# Side chains of a nanobody at the strand face of a bacterial single-stranded DNA-binding protein

## The covered surface and the starting complex

The binder, a nanobody, was modelled against one face of a bacterial single-stranded DNA-binding protein. That face was built mostly from β-strands and mixed arginines and glutamates with tyrosines and small hydrophobic residues. Nothing was measured at the bench: the complexes were computed, and each effect was called from a structure prediction model's interface score.

Target: MARTLNKVMLIGNVGRDPEIRYTPSGVPVASIRLATNEYSRDSEGQLQEYTEWHSIVAWRQLAEMAERLIQQGTKLYVEGRIRSRSYEDSSGTKRTSYEIIADSIIVLSGRKDATAPGEQASDSAEESTGGDVPF

Starting nanobody: QVQLVESGGGLVRPGGSLRLSCAASGSTFGIADMGWYRQAPGKQRELVARIYNGRGPKYADSVKGRFTISRDNAKNAVYLQMNSLKPEDTAVYYCNAGFWSFPFIDYWGQGTQVTVSS

Predicted structure:
């Protein structure tokens, strides 16, 4: 029996095109900014929207999938684990970031490759579970 | 830390060419990508060209076929050959070097002015 749990599950929209980089050994890593929204009513009954931004880190095949299939506006289901990290910014100041290391990403709608040559354009009904990427 | 020094900007007539250079110094081992961005007055900074470890370069659509990025890893330098220049290419051009570790950290040069006019 596990003594602890570190699990994050999100459904949201991508705020900008993913950024991809490669380690010196050629391992791909992608950065995805994902927005989730909450709604509540204030004391006057007015609907208020709160947006939380999440930093998603995708490695290897998930990073390659993100580059091919994810763009600004894409809707995703993401599950993974949260990790805090200390780093030094470009000015030398120590900072802390909170990142979600993706274990699985499912594209729900707004796929980047919907009109790619050599493929029939289709809606995003096709689903990859468990983080598998077509090809 | 990394320092980036750009050179090669200037004034050129439409249809002309310029070659931008950027040299990186300091702790350069972690650099994954290098590239060029530009910012015209009143506009947001935009990607022009970027060259990646293990992949071919990426270009903005507006410069594809006219600009060529290259990298000399031995000199820690990146170059932008700009051909068939147009007035809309007028901007301050910035060198950028990106580290692969999270969060992605970028270093920027001071910028070099490119002006395309008759």
């Amino acid at each position: 029996m596990a003594r602890t749990l570190n699990k994050v599950m999100l459904i949201g929209n991508v705020g900008r095109d993913p950024e991809i980089r490669y380690t010196p050994s050629g391992v791909p890593v992608a950065s995805i900014r994902l927005a989730t929204n909450e709604y509540s009513r204030d004391s006057e009954g007015q609907l208020q929207e709160y947006t939380e931004w999440h930093s998603i880190v995708a490695w290897r095949q998930l990073a390659e999938m993100a580059e091919r299939l994810i763009q600004q506006g894409t809707k995703l289901y993401v599950e993974g684990r949260i990790r805090s990290r200390s780093y030094e910014d470009s000015s030398g100041t120590k900072r802390t970031s909170y990142e979600i290391i993706a274990d699985s990403i499912i594209v729900l709608s707004g796929r980047k490759d919907a009109t790619a040559p050599g493929e029939q354009a289709s809606d995003s009904a096709e689903e990859s579970t468990g983080g598998d990427v077509p090809f | 830390q990394v320092q980036l020094v750009e050179s090669g900007g200037g004034l050129v007539r439409p249809g002309g060419s310029l070659r931008l250079s950027c040299a990186a110094s300091g702790s350069t081992f972690g650099i994954a990508d290098m590239g060029w961005y530009r910012q015209a007055p009143g506009k947001q900074r935009e990607l022009v060209a970027r060259i990646y470890n293990g992949r071919g370069p990426k270009y903005a659509d507006s410069v594809k076929g006219r600009f060529t990025i290259s990298r000399d890893n031995a000199k820690n330098a990146v170059y932008l050959q700009m051909n068939s220049l147009k007035p809309e290419d007028t901007a301050v051009y910035y060198c950028n070097a990106g580290f692969w570790s999270f969060p992605f950290i970028d270093y920027w040069g001071q910028g070099t002015q490119v002006t395309v006019s008759s």

Residues were numbered sequentially along each chain shown. In the starting model, the binder's CDR3 supplied most contacts. Its Phe102 and Phe104 lay against a patch including target Val29 and Ser31, Trp100 covered target Tyr22, Thr23 and Pro24, and Asp106 formed a salt bridge with target Arg21. From CDR2, Arg55 paired with target Glu67.

## Charges opposite target Arg21

The first variant carried Arg50 to Asp in CDR2 and Asp106 to Ser in CDR3. A large predicted loss followed, and the starting design remained the parent sequence. Arg50 had sat near target Arg21, a like charge, so an acid there might have seemed attractive. Asp106, however, had bridged the same arginine, and serine carries no charge with which to do so, which may have contributed. The model placed the variant without confidence, so its new contacts could not be read.

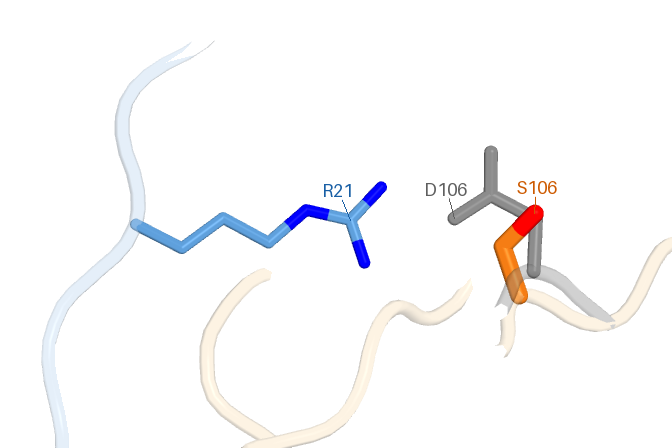
Asp106 to Ser, with the variant laid onto the earlier pose: old side chain gray, new one orange, and target Arg21 blue. Each close-up shows one of several predicted models, with close polar atoms joined by dashes; only those that persist from model to model count as bonds in the text.

## The CDR3 loop

The next variant combined Asp33 to Tyr in CDR1 with Pro103 to Asn and Phe104 to Gln in CDR3. By the score it was far inferior, and the parent sequence was kept. Asp33 had made only slight contact with target Ile20 and Arg21. Pro103 had lain on target Tyr87, and Phe104 on Glu19, Arg21, Val29 and Ser31. Putting two polar side chains in place of hydrophobic ones was a plausible cost, but no reliable arrangement emerged to test this.

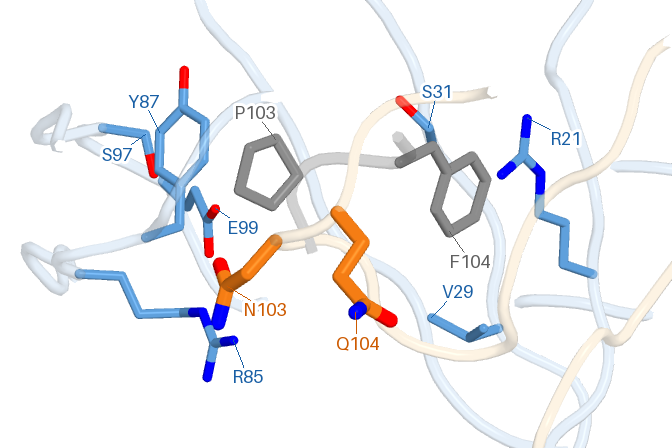
Phe104 to Gln and Pro103 to Asn, laid onto the earlier pose, near target Val29, Ser31, Tyr87 and Glu99.

Gly98 to Tyr was then paired with Asp106 to Asn, both in CDR3. Predicted binding was again greatly reduced, leaving the parent sequence unchanged. Gly98 had only grazed target Arg21, whereas Asp106 had held it by a salt bridge. The bulk of tyrosine where glycine had no side chain may have disturbed the loop, though the two substitutions were not separated and the binder's placement was uncertain.

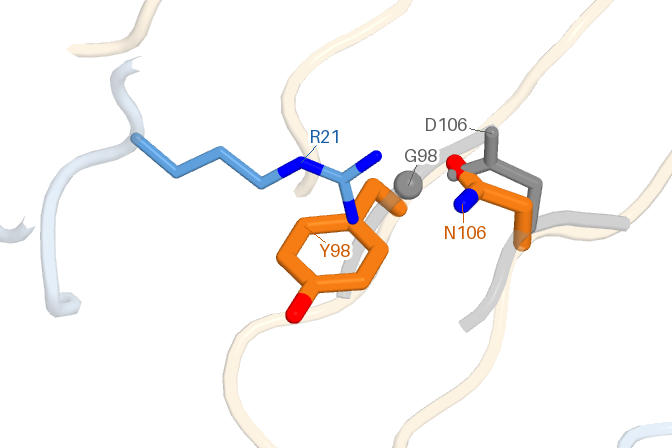
Gly98 to Tyr and Asp106 to Asn, laid onto the earlier pose, with target Arg21.

Phe99 to Met, also in CDR3, was made alone. Predicted binding was improved, and methionine entered the parent sequence. The backbone hydrogen bond from position 99 to target Arg21 persisted, while the one from Ile105 to the same arginine disappeared. These contacts did not explain the gain; they showed only that the aromatic ring was not needed here.

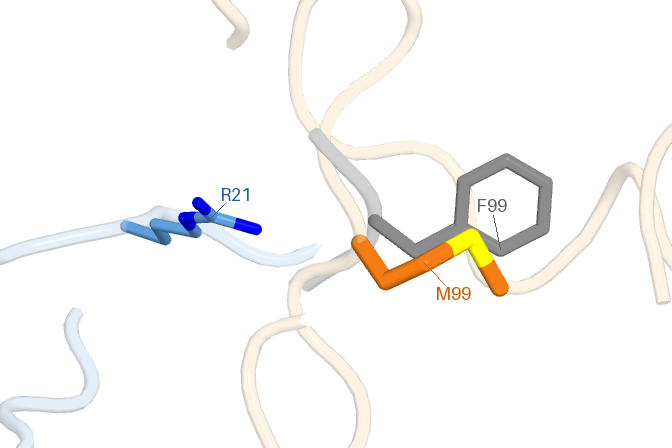
Phe99 to Met beside target Arg21.

Three CDR3 substitutions came next: Met99 to Glu, Phe102 to Leu and Phe104 to Tyr. The predicted loss was large, and none was retained. In the parent sequence, Phe102 packed on target Ser31, Val57 and Glu99 and made a backbone hydrogen bond to Arg85. Phe104 covered Glu19, Arg21, Val29, Ala30 and Ser31. Leucine's lack of an aromatic ring may have weakened the first site, but no dependable pose was available and the three effects could not be divided.

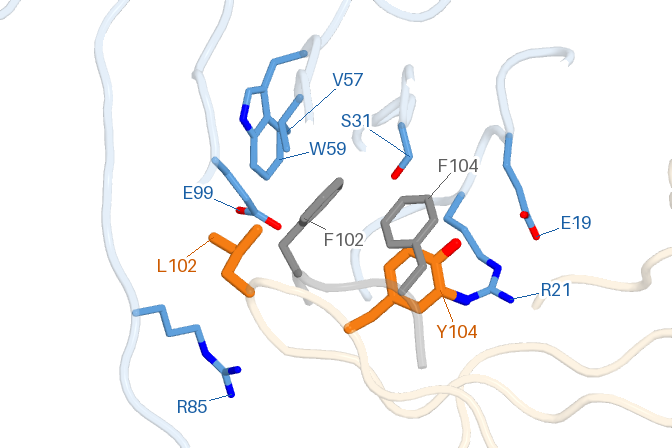
Phe102 to Leu and Phe104 to Tyr, near target Arg21, Ser31, Val57 and Glu99.

Phe104 to Pro was tested by itself. This single substitution was far inferior by the score, so phenylalanine stayed. It gave up a broad contact running from target Glu19 and Arg21 to Val29, Ala30 and Ser31. Proline's rigid ring also restricts the backbone, which may have upset the loop; the model offered no trustworthy replacement contacts.

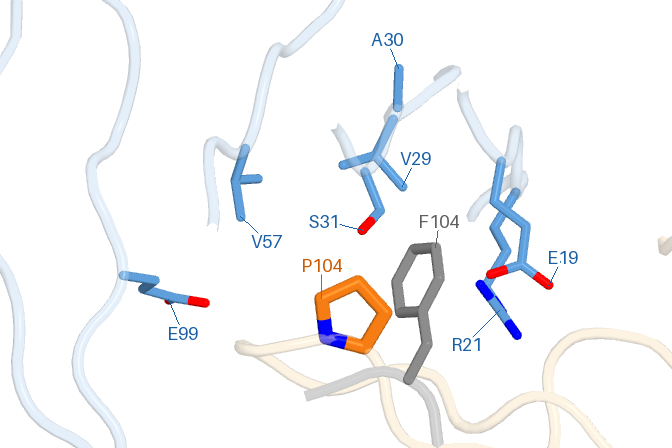
Phe104 to Pro, near target Arg21, Val29, Ala30 and Ser31.

## CDR1 and CDR2 around target Tyr22

Away from CDR3, Ala32 to Ser in CDR1 was joined to Gly54 to Val in CDR2. The pair was superior by the score, and both residues were carried forward. Ser32 kept the packing of Ala32 on target Arg21 and added a hydrogen bond to the backbone of Tyr22. Val54 packed on the Tyr22 side chain, where glycine had made no steady contact. Asn53 lost its contacts with Tyr22 and Thr23, while Ile105 regained its backbone bond to Arg21. Valine's added hydrophobic surface beside an aromatic ring was a reasonable explanation, but the two contributions remained unresolved.

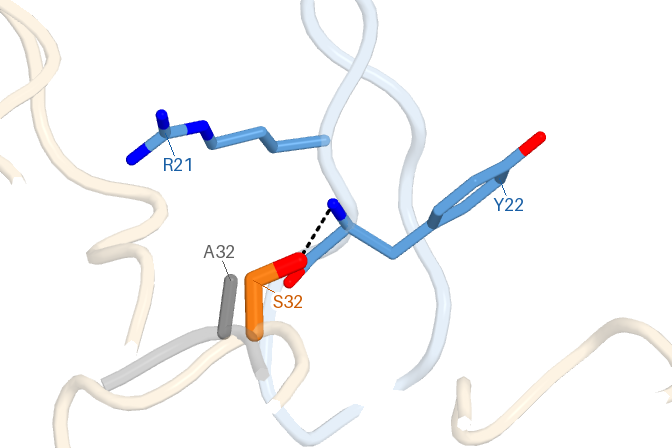
Ala32 to Ser, with target Arg21 and Tyr22.

## The hydrophobic patch under CDR3

The following variant bore Ser32 to Asp in CDR1 and, in CDR3, Phe102 to Val and Phe104 to Met. Predicted binding fell heavily, and the parent sequence stood. Asp32 kept its hydrogen bond to the backbone of target Tyr22, but the whole pose shifted. Met104 moved onto Ser55, Val57 and Glu99, formerly covered by Phe102, while Val102 reached only Arg85. Valine was probably too small to fill the phenylalanine site, although three changes were involved.

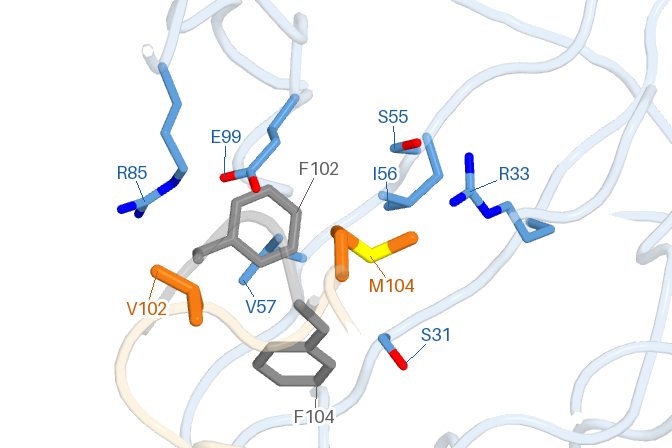
Phe102 to Val and Phe104 to Met, with the old binder laid onto the new pose, near target Ser55, Val57, Arg85 and Glu99.

Phe104 to Met was then examined alone. There was a predicted loss, plain rather than large, and phenylalanine was retained. Methionine still packed on target Arg21, Val29 and Ser31, but contact with Glu19 and Ala30 was gone. Ile105 and Tyr107 also lost their packing on Ser90. A hydrophobic side chain without the aromatic ring seemed an incomplete substitute in this setting.

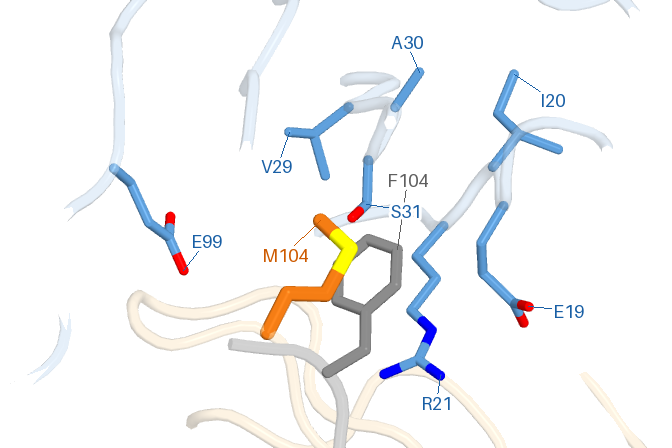
Phe104 to Met, near target Glu19, Arg21, Val29, Ala30 and Ser31.

Tyr52 to Trp in CDR2 was next combined with Phe102 to Tyr and Phe104 to Thr in CDR3. Predicted binding was improved, and all three became part of the parent sequence. Trp52 packed on target Tyr22 and hydrogen-bonded to the backbone of Ile20, where Tyr52 had made no steady contact. Tyr102 kept an aromatic ring on Val57 and reached Trp59 and Ile101. Thr104 retained only Arg21. The new aromatic contacts may have outweighed that lost packing, but the effect of threonine alone was not known.

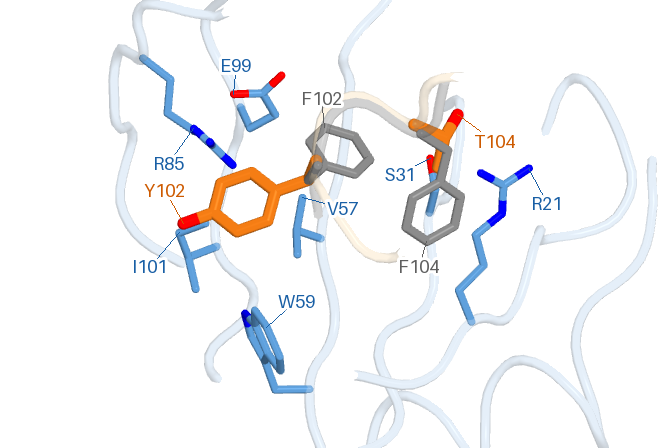
Phe102 to Tyr and Phe104 to Thr, near target Arg21, Val57, Trp59, Arg85 and Glu99.

## The polar rim and neighbouring CDR3 positions

Lys58 to Arg in CDR2 accompanied Asp106 to Asn in CDR3. The variant was inferior by the score and was not carried forward. Arg58 gained a salt bridge with target Glu67, yet Asn106 exchanged its salt bridge with Arg21 for a hydrogen bond, and Thr104 lost its packing there. Losing the charge pair may have mattered; in any case, an added salt bridge did not guarantee a gain.

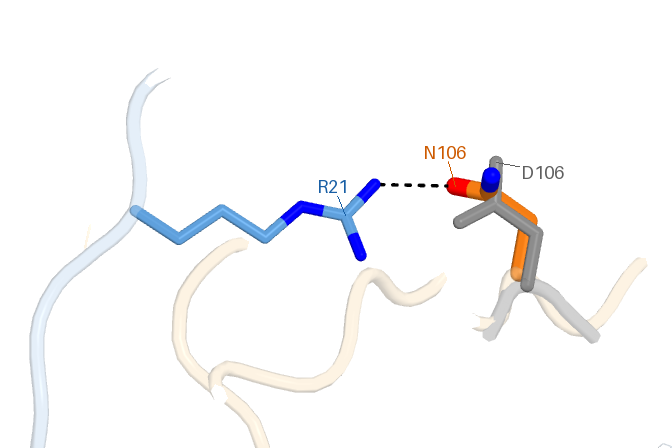
Asp106 to Asn beside target Arg21.

Two tyrosines were then introduced in CDR3, Trp100 to Tyr and Asp106 to Tyr. A large predicted loss resulted, and the parent sequence was unchanged. Trp100 had packed on target Tyr22, Thr23, Pro24 and Trp59, and Asp106 had bridged Arg21. Tyrosine is smaller than tryptophan and, unlike aspartate, uncharged, so both sites may have suffered. The variant's own contacts were too uncertain to interpret.

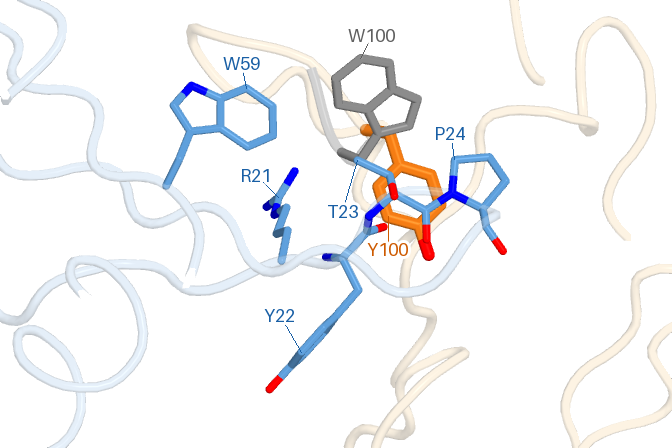
Trp100 to Tyr, laid onto the earlier pose, with target Tyr22, Thr23, Pro24 and Trp59.

Ser101 to Glu was paired with Asp106 to Asn, again in CDR3. This combination improved predicted binding and gave a new parent sequence. Glu101 made a backbone hydrogen bond to target Arg85, and Asn106 hydrogen-bonded to both Glu19 and Arg21. The pose shifted, bringing Pro103 onto Val29 and Val57, while Arg50 lost a salt bridge with Glu19. A neutral, polar asparagine could suit a site flanked by opposite charges, but its benefit was not isolated from that of Glu101.

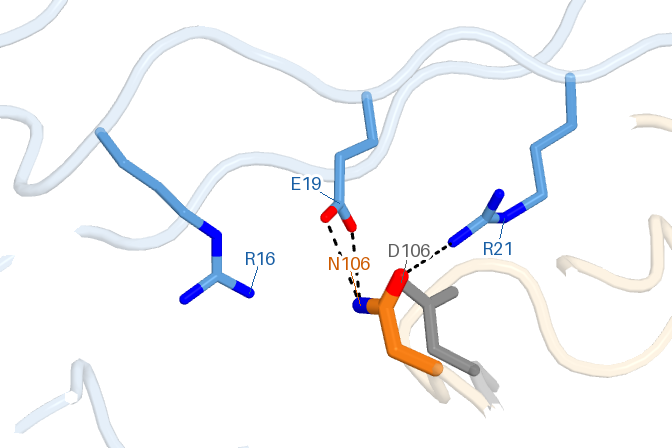
Asp106 to Asn, with the old binder laid onto the new pose, near target Arg16, Glu19 and Arg21.

In CDR2, Arg50 to Lys was combined with Arg55 to Ser. Predicted binding was reduced, and both arginines stayed. Arg55 had packed on and hydrogen-bonded to target Tyr22 while bridging Glu67; Ser55 made no steady contact. Lys50 came only marginally near Glu19. Serine, short and uncharged, could not replace the salt bridge, a likely contributor to the loss. A new hydrogen bond from Asn53 to the backbone of Tyr22 did not compensate.

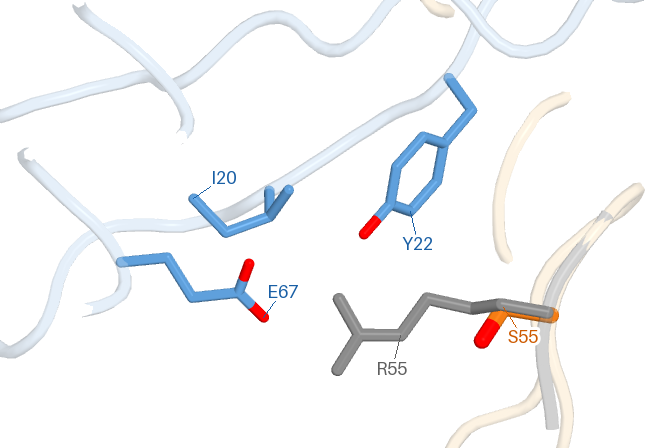
Arg55 to Ser, near target Ile20, Tyr22 and Glu67.

Met99 to His and Ile105 to Val were introduced together in CDR3. Predicted binding was essentially unchanged, and the parent sequence was kept. Position 99 touched target Arg21 only lightly before and after. Val105 stayed on Tyr87 and added a backbone hydrogen bond to Arg21, whereas Asn106 lost its own bond to that arginine. Valine's hydrophobic similarity to isoleucine was consistent with the small effect.

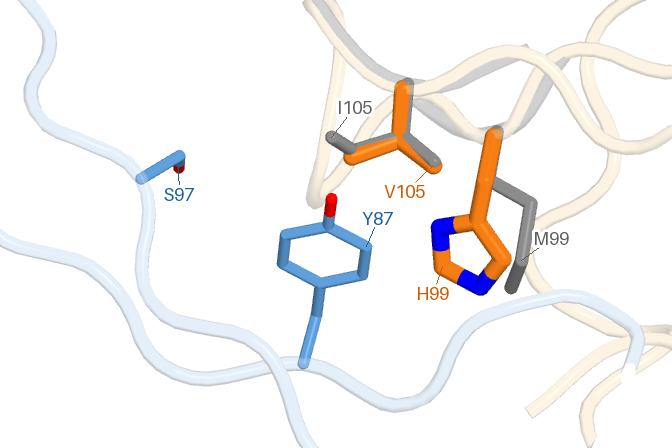
Met99 to His and Ile105 to Val, near target Tyr87 and Ser97.

## The resulting interface and its requirements

The best design overall was the variant that introduced Glu101 and Asn106, and it was far superior to the starting design by the score.

Final nanobody: QVQLVESGGGLVRPGGSLRLSCAASGSTFGISDMGWYRQAPGKQRELVARIWNVRGPKYADSVKGRFTISRDNAKNAVYLQMNSLKPEDTAVYYCNAGMWEYPTINYWGQGTQVTVSS

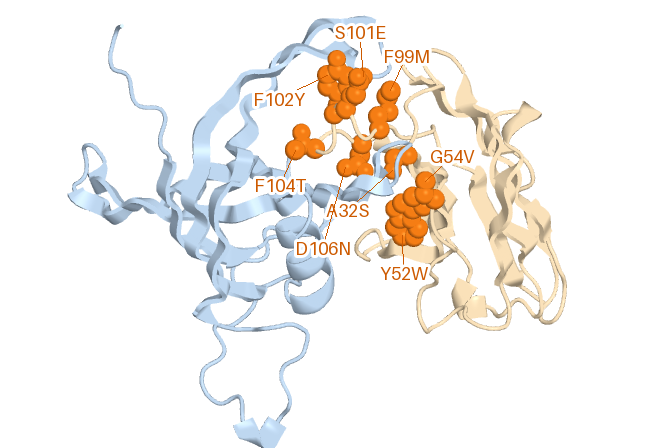
The whole final complex, with the target pale blue, the binder pale orange, and the side chains that differ from the start as orange spheres.

The predictions favored aromatic and hydrophobic side chains around target Tyr22: Trp52, Val54 and Trp100, with Ser32 bonding to the backbone there. They also favored a long, positive residue at position 55, able to reach Glu67. At 102, an aromatic residue was present in every favored design, whereas leucine and valine appeared only in losing combinations.

Position 104 depended on context. Proline and methionine each failed alone in place of phenylalanine, yet threonine was accepted alongside Trp52 and Tyr102, and in the final model it hydrogen-bonded to target Glu99. Position 106 needed similar caution: asparagine, facing Glu19 and Arg21, succeeded only beside Glu101, while serine and tyrosine occurred in heavy losses. Position 99 tolerated methionine well.

For this target, the predictions advised against bulk at Gly98, a smaller residue at Trp100 and loss of Arg55, though each was tested only in combination.